The target is a BON domain protein from Posidoniimonas.

Target sequence: MNGVANSVVPRPTPQTLVRLARTRIEHNDHFAGHLESVEVTYCEGSVVLSGRVPSFYLKSVLQTAVGPLPAGCRVENRVDVVCCGGLSSPSPSRD

Starting minibinder sequence: PKVIIKILPSMSGESIDALLQKNKDAVADGKVEFEIAEGVSEKLIKLLKLQYKNASEQLKKEKAS

The predicted pose of the binder on its target:
Amino acid sequence: MNGVANSVVPRPTPQTLVRLARTRIEHNDHFAGHLESVEVTYCEGSVVLSGRVPSFYLKSVLQTAVGPLPAGCRVENRVDVVCCGGLSSPSPSRD
Amino acid sequence: PKVIIKILPSMSGESIDALLQKNKDAVADGKVEFEIAEGVSEKLIKLLKLQYKNASEQLKKEKAS
């Protein structure tokens, strides 16, 4: 703290950025039941989303729900789309 | 040859996902074009672009492995 708390906002720490991203995901209606499948970490200046979701729609919603982070922090979406519970090929239209 | 997918204003992210998965080979090869009908919101267009980018990247990797 620089002694001018009224006019200066501290830069967010990696821990703050991860918590913000996780909170946005937790409050999204689409992910209330999927939090265990998605991990939020910080790596090399970016918040990294990883884990598994069942559709490309949910992967996109996840990234949008996190949205722009403060201080120009980037979001890297490394979440894998795995259909049918994650044990089979992600090709549900194969039939 | 390219696959044309028409996007309607009544569609949702879930219906778009189904179309992308139905056409996964074309998505992996980058051979999908979207025809945006009148009335489609800018929000849906942004979602479509992100869904397609994510699908193309992953399906291309899976096809290569």
């Amino acid at each position: 703290m620089n002694g001018v708390a009224n006019s200066v906002v501290p830069r967010p720490t990696p821990q703050t950025l991860v918590r913000l991203a996780r909170t946005r995901i937790e409050h999204n209606d689409h992910f209330a039941g999927h939090l265990e499948s998605v991990e939020v970490t910080y790596c090399e200046g970016s918040v990294v989303l990883s884990g598994r979701v069942p559709s490309f729609y949910l992967k996109s919603v996840l990234q949008t729900a996190v949205g722009p982070l403060p201080a120009g922090c980037r979001v890297e979406n490394r979440v894998d789309v795995v259909c049918c519970g994650g044990l089979s090929s992600p090709s549900p239209s194969r039939d | 040859p390219k696959v044309i997918i028409k996007i309607l204003p009544s569609m949702s992210g879930e219906s778009i996902d189904a179309l992308l998965q139905k056409n996964k080979d074309a998505v992996a090869d980058g051979k999908v074009e979207f025809e945006i009908a009148e009335g489609v919101s800018e929000k849906l267009i942004k979602l479509l672009k992100l869904q397609y980018k994510n699908a193309s990247e992953q399906l291309k990797k899976e096809k290569a492995s």

All structures and binding effects here are model predictions, so experiments might show something different.

The first variant combines D17->T and Q51->T. Binder D17, on helix 1, lies against target S55 and F56 and hydrogen-bonds to the backbone of F56 and Y57. Binder Q51, on helix 2, touches both aromatics and makes a backbone hydrogen bond with target S60. My prediction is that the pair weakens binding. No reliable pose emerges; threonine may be too short at either site, but the two effects cannot be separated.

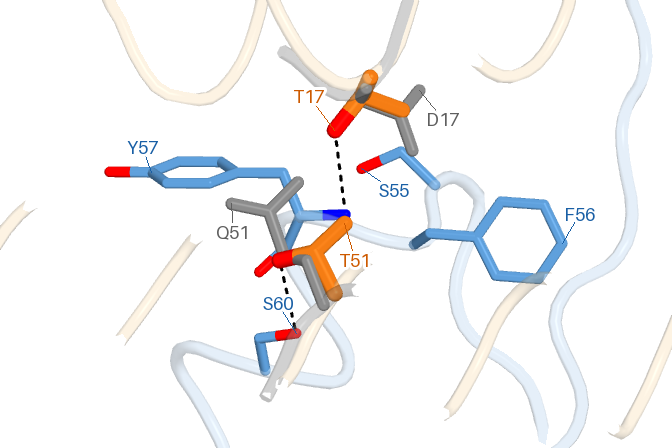
D17->T and Q51->T, with old side chains gray, new ones orange, and target S55, F56, Y57 and S60 blue. Dashes in these pictures mark polar contacts in a single prediction; some don't hold up in repeat predictions, and the text doesn't count them.

E14->Y changes a helix 1 glutamate resting on target Y57. For predicted binding, it is roughly neutral. The tyrosine keeps that contact while binder D17 slips off target F56, so the ring seems to add little. The starting design remains the incumbent.

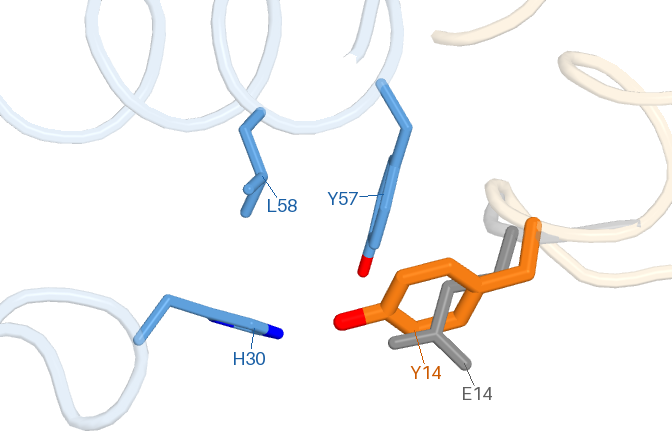
E14->Y with target H30, Y57 and L58.

Q51->M alone replaces the glutamine lying across target F56 and Y57. If tested, it is expected to come out ahead of the incumbent, and it is carried forward. Methionine touches the same two residues, although both hydrogen bonds to target S60 and some of binder D17's contacts drop out. Probably a flexible, nonpolar chain suits the aromatic surface well enough to outweigh those losses.

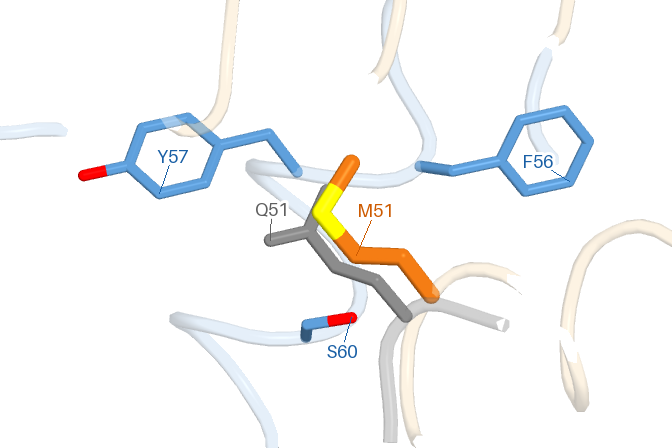
Q51->M with target F56, Y57 and S60.

G13->I adds a side chain where helix 1 just grazes target Y57. With it, the binder is expected to bind far less tightly. The complex has no dependable pose, and I suspect the branched side chain crowds the tyrosine.

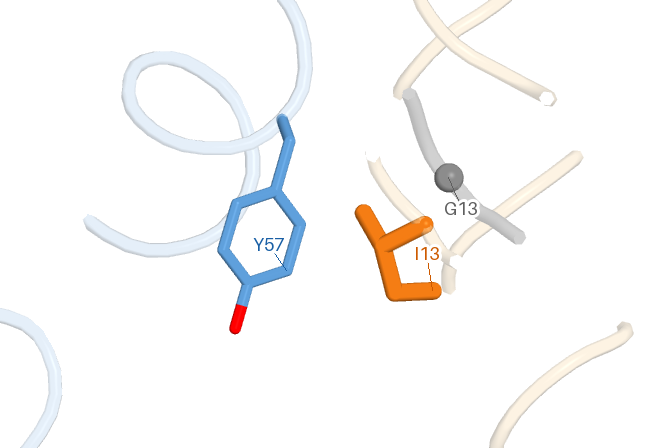
G13->I with target Y57.

P1->S, at the binder's N-terminus, comes with K61->R on helix 2; neither original residue holds a steady target contact. For this pair, computed binding is higher, and both are kept. S1 still has no lasting partner, while R61 forms a salt bridge with target D80. That bridge is a plausible cause, though neither mutation is tried alone.

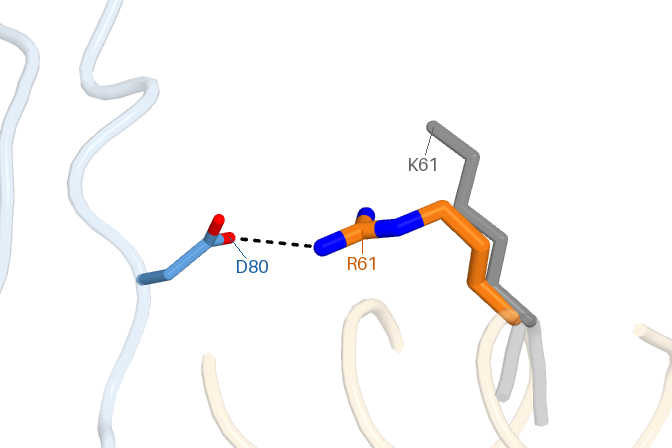
K61->R with target D80.

L47->N swaps a helix 2 leucine on target Y57 for a small amide. In the model it appears inconsequential for binding, and leucine stays. Asparagine leaves Y57 and only brushes target S60 and T64, while binder E14 gains a hydrogen bond to target S55, perhaps offsetting the loss.

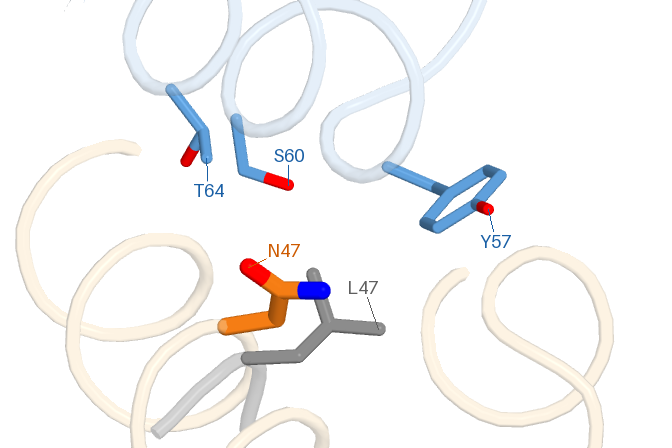
L47->N with target Y57, S60 and T64.

L44->R alters a helix 2 residue with no persistent target contact. I expect it to strengthen binding, and it joins the incumbent. Arginine makes no steady contact either, but binder L47 now reaches target S60 and V61, and binder E14 bonds to target S55. The effect looks indirect, possibly a small shift in how the helices sit.

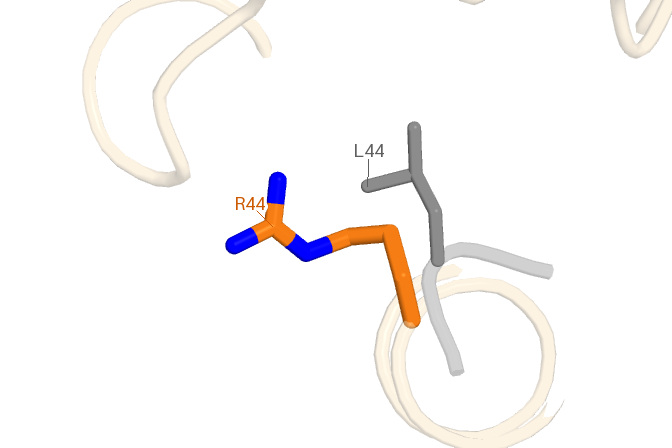
L44->R, with no target residue near enough to draw.

L47->W enlarges the leucine now nestled among target Y57, S60 and V61. For modelled binding, it is strongly detrimental. Tryptophan keeps Y57 and both touches and hydrogen-bonds to target T64, but gives up S60 and V61. The hydrogen bonds from binder M51 and N54 to target S60, which the incumbent has regained, also go. The indole probably pushes helix 2 out of place.

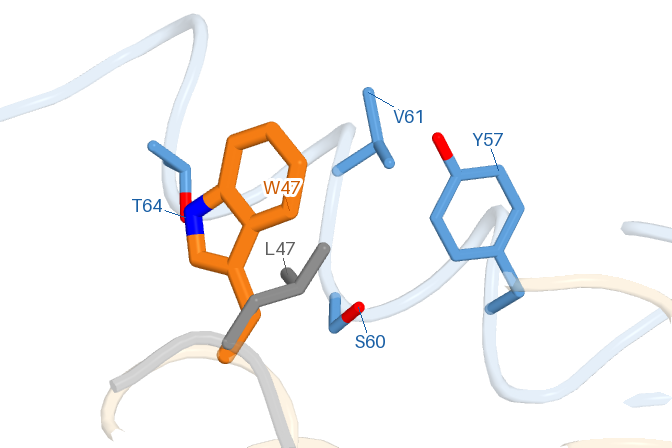
L47->W with target Y57, S60, V61 and T64.

G13->D puts a carboxylate at the glycine skimming target Y57. In a test, it is predicted to fall behind the incumbent. Aspartate does contact Y57, and binder D17 recovers its bond to that residue's backbone, but binder E14 loses target S55 and binder M51 loses target F56. Together with the isoleucine result, this suggests there is little room here.

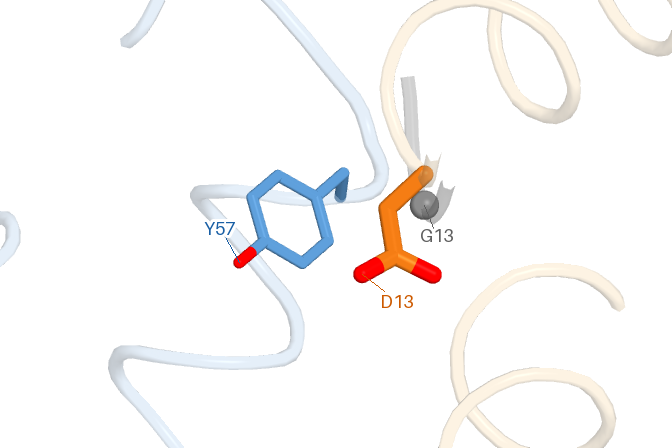
G13->D with target Y57.

L50->K replaces a helix 2 leucine lying against target S60 and Q63. With lysine, the binder is expected to hold less tightly. The new side chain only skims target S60 and T64, binder L47 loses target S60 and V61, and binder M51 loses its backbone bond with S60. The leucine seems to help seat its neighbours.

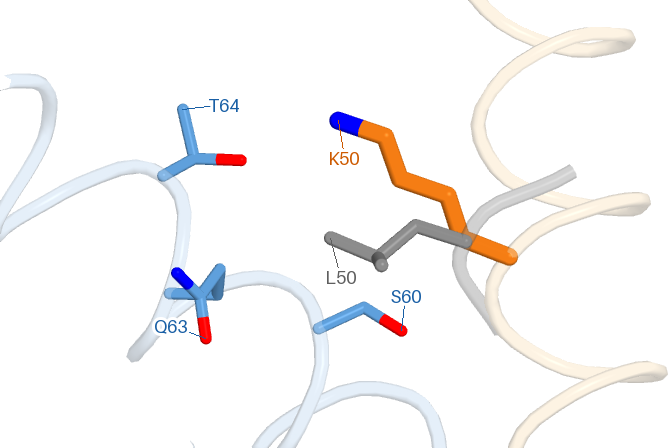
L50->K with target S60, Q63 and T64.

E14->D and A55->L arrive together. The glutamate bonds to target S55 and touches Y57, while the alanine, on helix 2, sits against target F56. For this variant, predicted binding is much lower. No trustworthy pose is found. Leucine may collide with F56, or aspartate may fall short of its partners, and neither can be singled out.

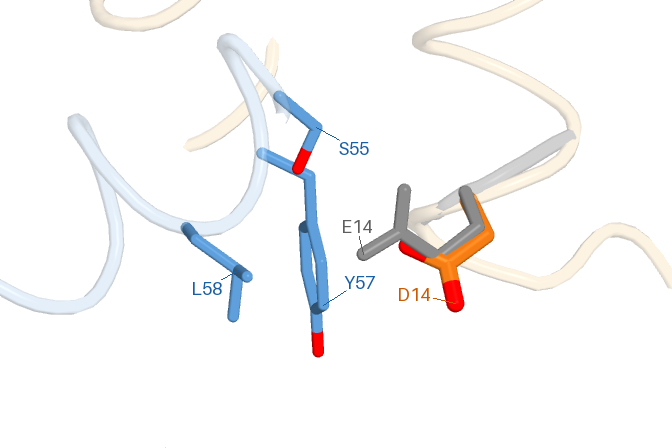
E14->D, overlaid on the earlier design's pose, with target S55, Y57 and L58.

L50->A trims the leucine that meets target S60 and Q63. It appears detrimental to computed binding. Alanine scarcely reaches S60, and binder L47 and M51 lose the same contacts as with lysine. That points to missing leucine packing as the shared problem, more than to charge.

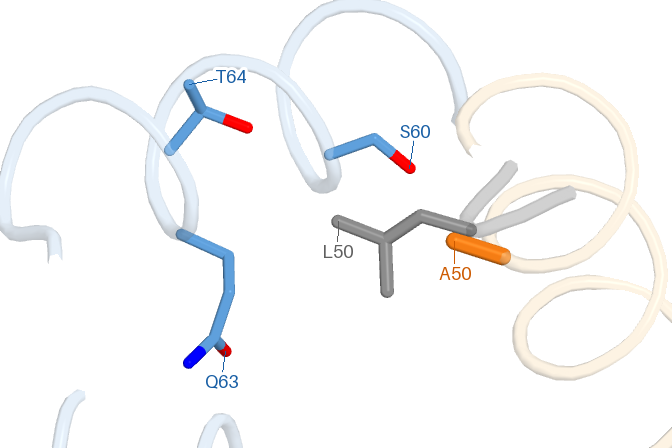
L50->A with target S60, Q63 and T64.

A55->K lengthens the alanine facing target F56, this time with no other mutation. My prediction is that it weakens binding severely. The model cannot place the binder with confidence. Both variants with a larger residue here behave this way, suggesting that the ring leaves space for little more than a methyl group.

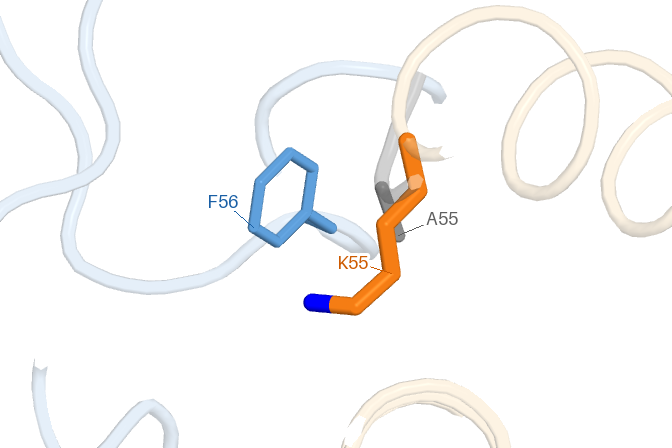
A55->K with target F56.

L59->K changes a helix 2 leucine that also touches target F56. For binding to the target, it is predicted to be detrimental. Lysine still meets the ring, so the contacts do not explain the drop; a charge may simply be unwelcome beside it.

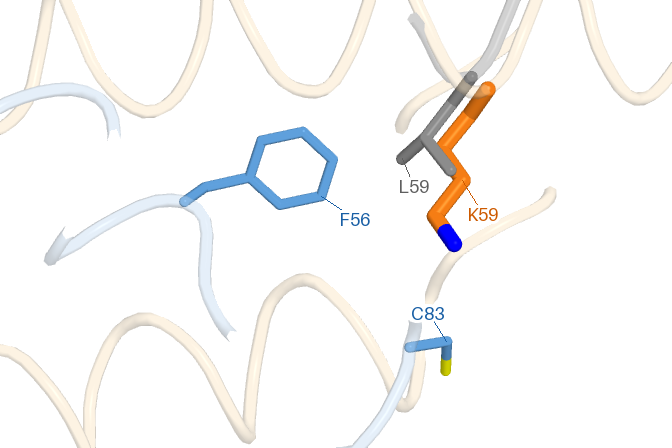
L59->K with target F56 and C83.

L50->N and L59->S make two leucines polar, the first on target S60 and Q63, the second on target F56. If tested, the pair is expected to land far behind the incumbent. Binder N50 hydrogen-bonds to target S60 and binder N54 picks up F56, but the new serine has no steady contact, and binder L47 and M51 again lose their hold around target S60. The new contacts apparently cannot replace the nonpolar packing, though each mutation's share is unknown.

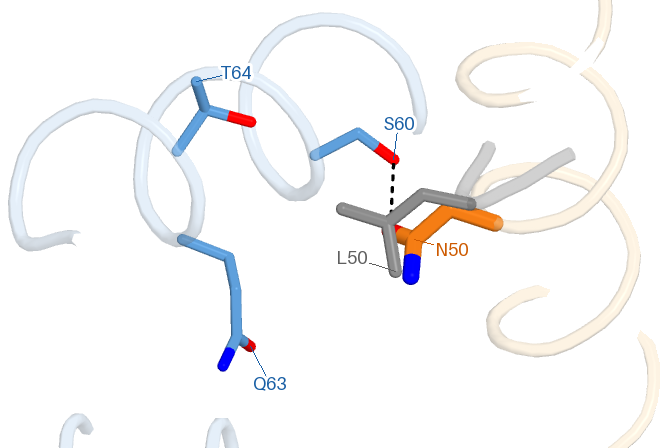
L50->N with target S60, Q63 and T64.

Q21->F replaces a helix 1 glutamine lying on target F56 and C83. With it, the binder is expected to bind less tightly. Yet phenylalanine keeps both partners and adds target V81, and binder D17 regains its bond to the backbone of target Y57. The contacts do not account for this result.

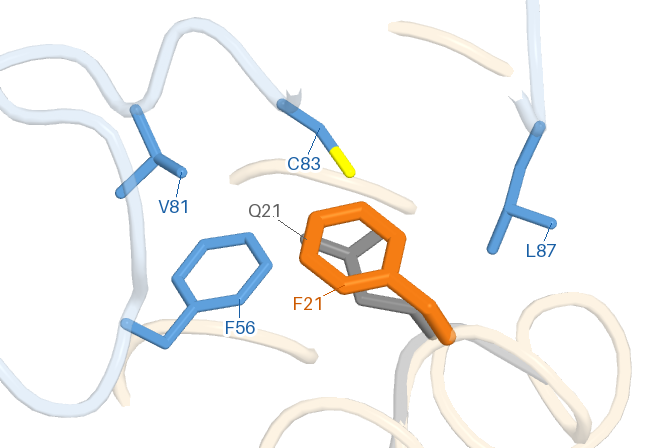
Q21->F with target F56, V81, C83 and L87.

L59->F puts a ring in place of the leucine beside target F56. For this mutation, modelled binding is lower. The contact with F56 persists, leaving no obvious cause. Since lysine also falls short, leucine's shape may matter as well as its nonpolar character.

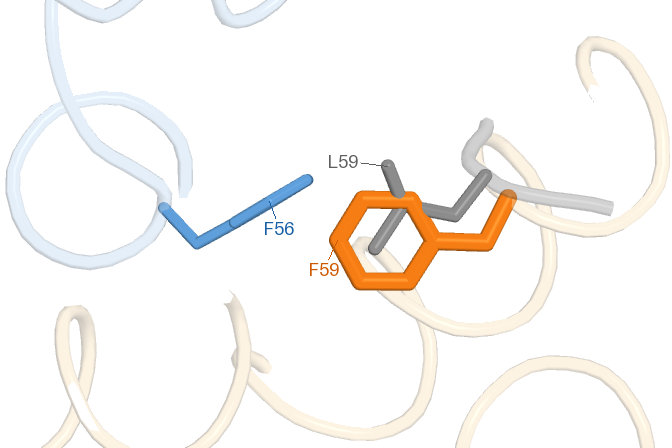
L59->F with target F56.

The best design carries P1->S, L44->R, Q51->M and K61->R. It is predicted to bind far better than the start, and its interface is modelled with confidence.

Final sequence: SKVIIKILPSMSGESIDALLQKNKDAVADGKVEFEIAEGVSEKRIKLLKLMYKNASEQLKREKAS

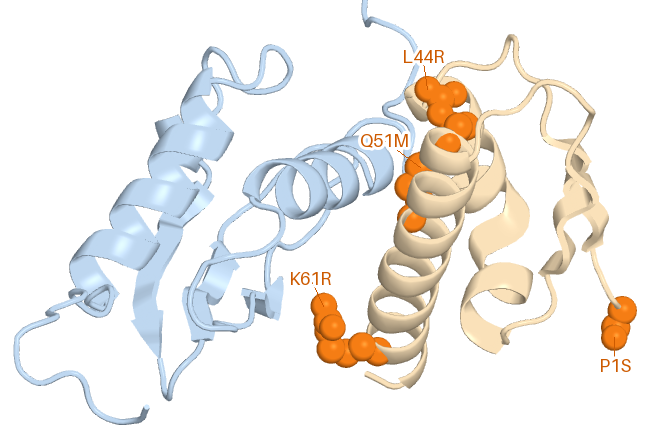
The final complex, with the target pale blue, the binder pale orange, and side chains that differ from the start as orange spheres.

The predictions favor a binder that fits closely around target F56 and Y57 and continues along that helix past S60. On binder helix 2, this means methionine at 51, leucines at 50 and 59, and a small alanine at 55. Leucine also suits 47, although asparagine is tolerated there before L44->R. Binder E14, D17, N54 and Q58 supply hydrogen bonds to target S55, the F56 backbone, S60 and the V81 backbone, respectively, though N54 and Q58 are never varied. Helix 1 does best with glycine at 13 and glutamine at 21. Outside this core, the predictions favor arginine at binder 44, and serine at 1 together with arginine at 61, although the salt bridge to target D80 is not among the final design's main contacts.

They disfavor adding bulk at binder 13 or 55, putting large aromatics at 21, 47 or 59, and trading the leucines at 50 and 59 for small, polar or charged residues.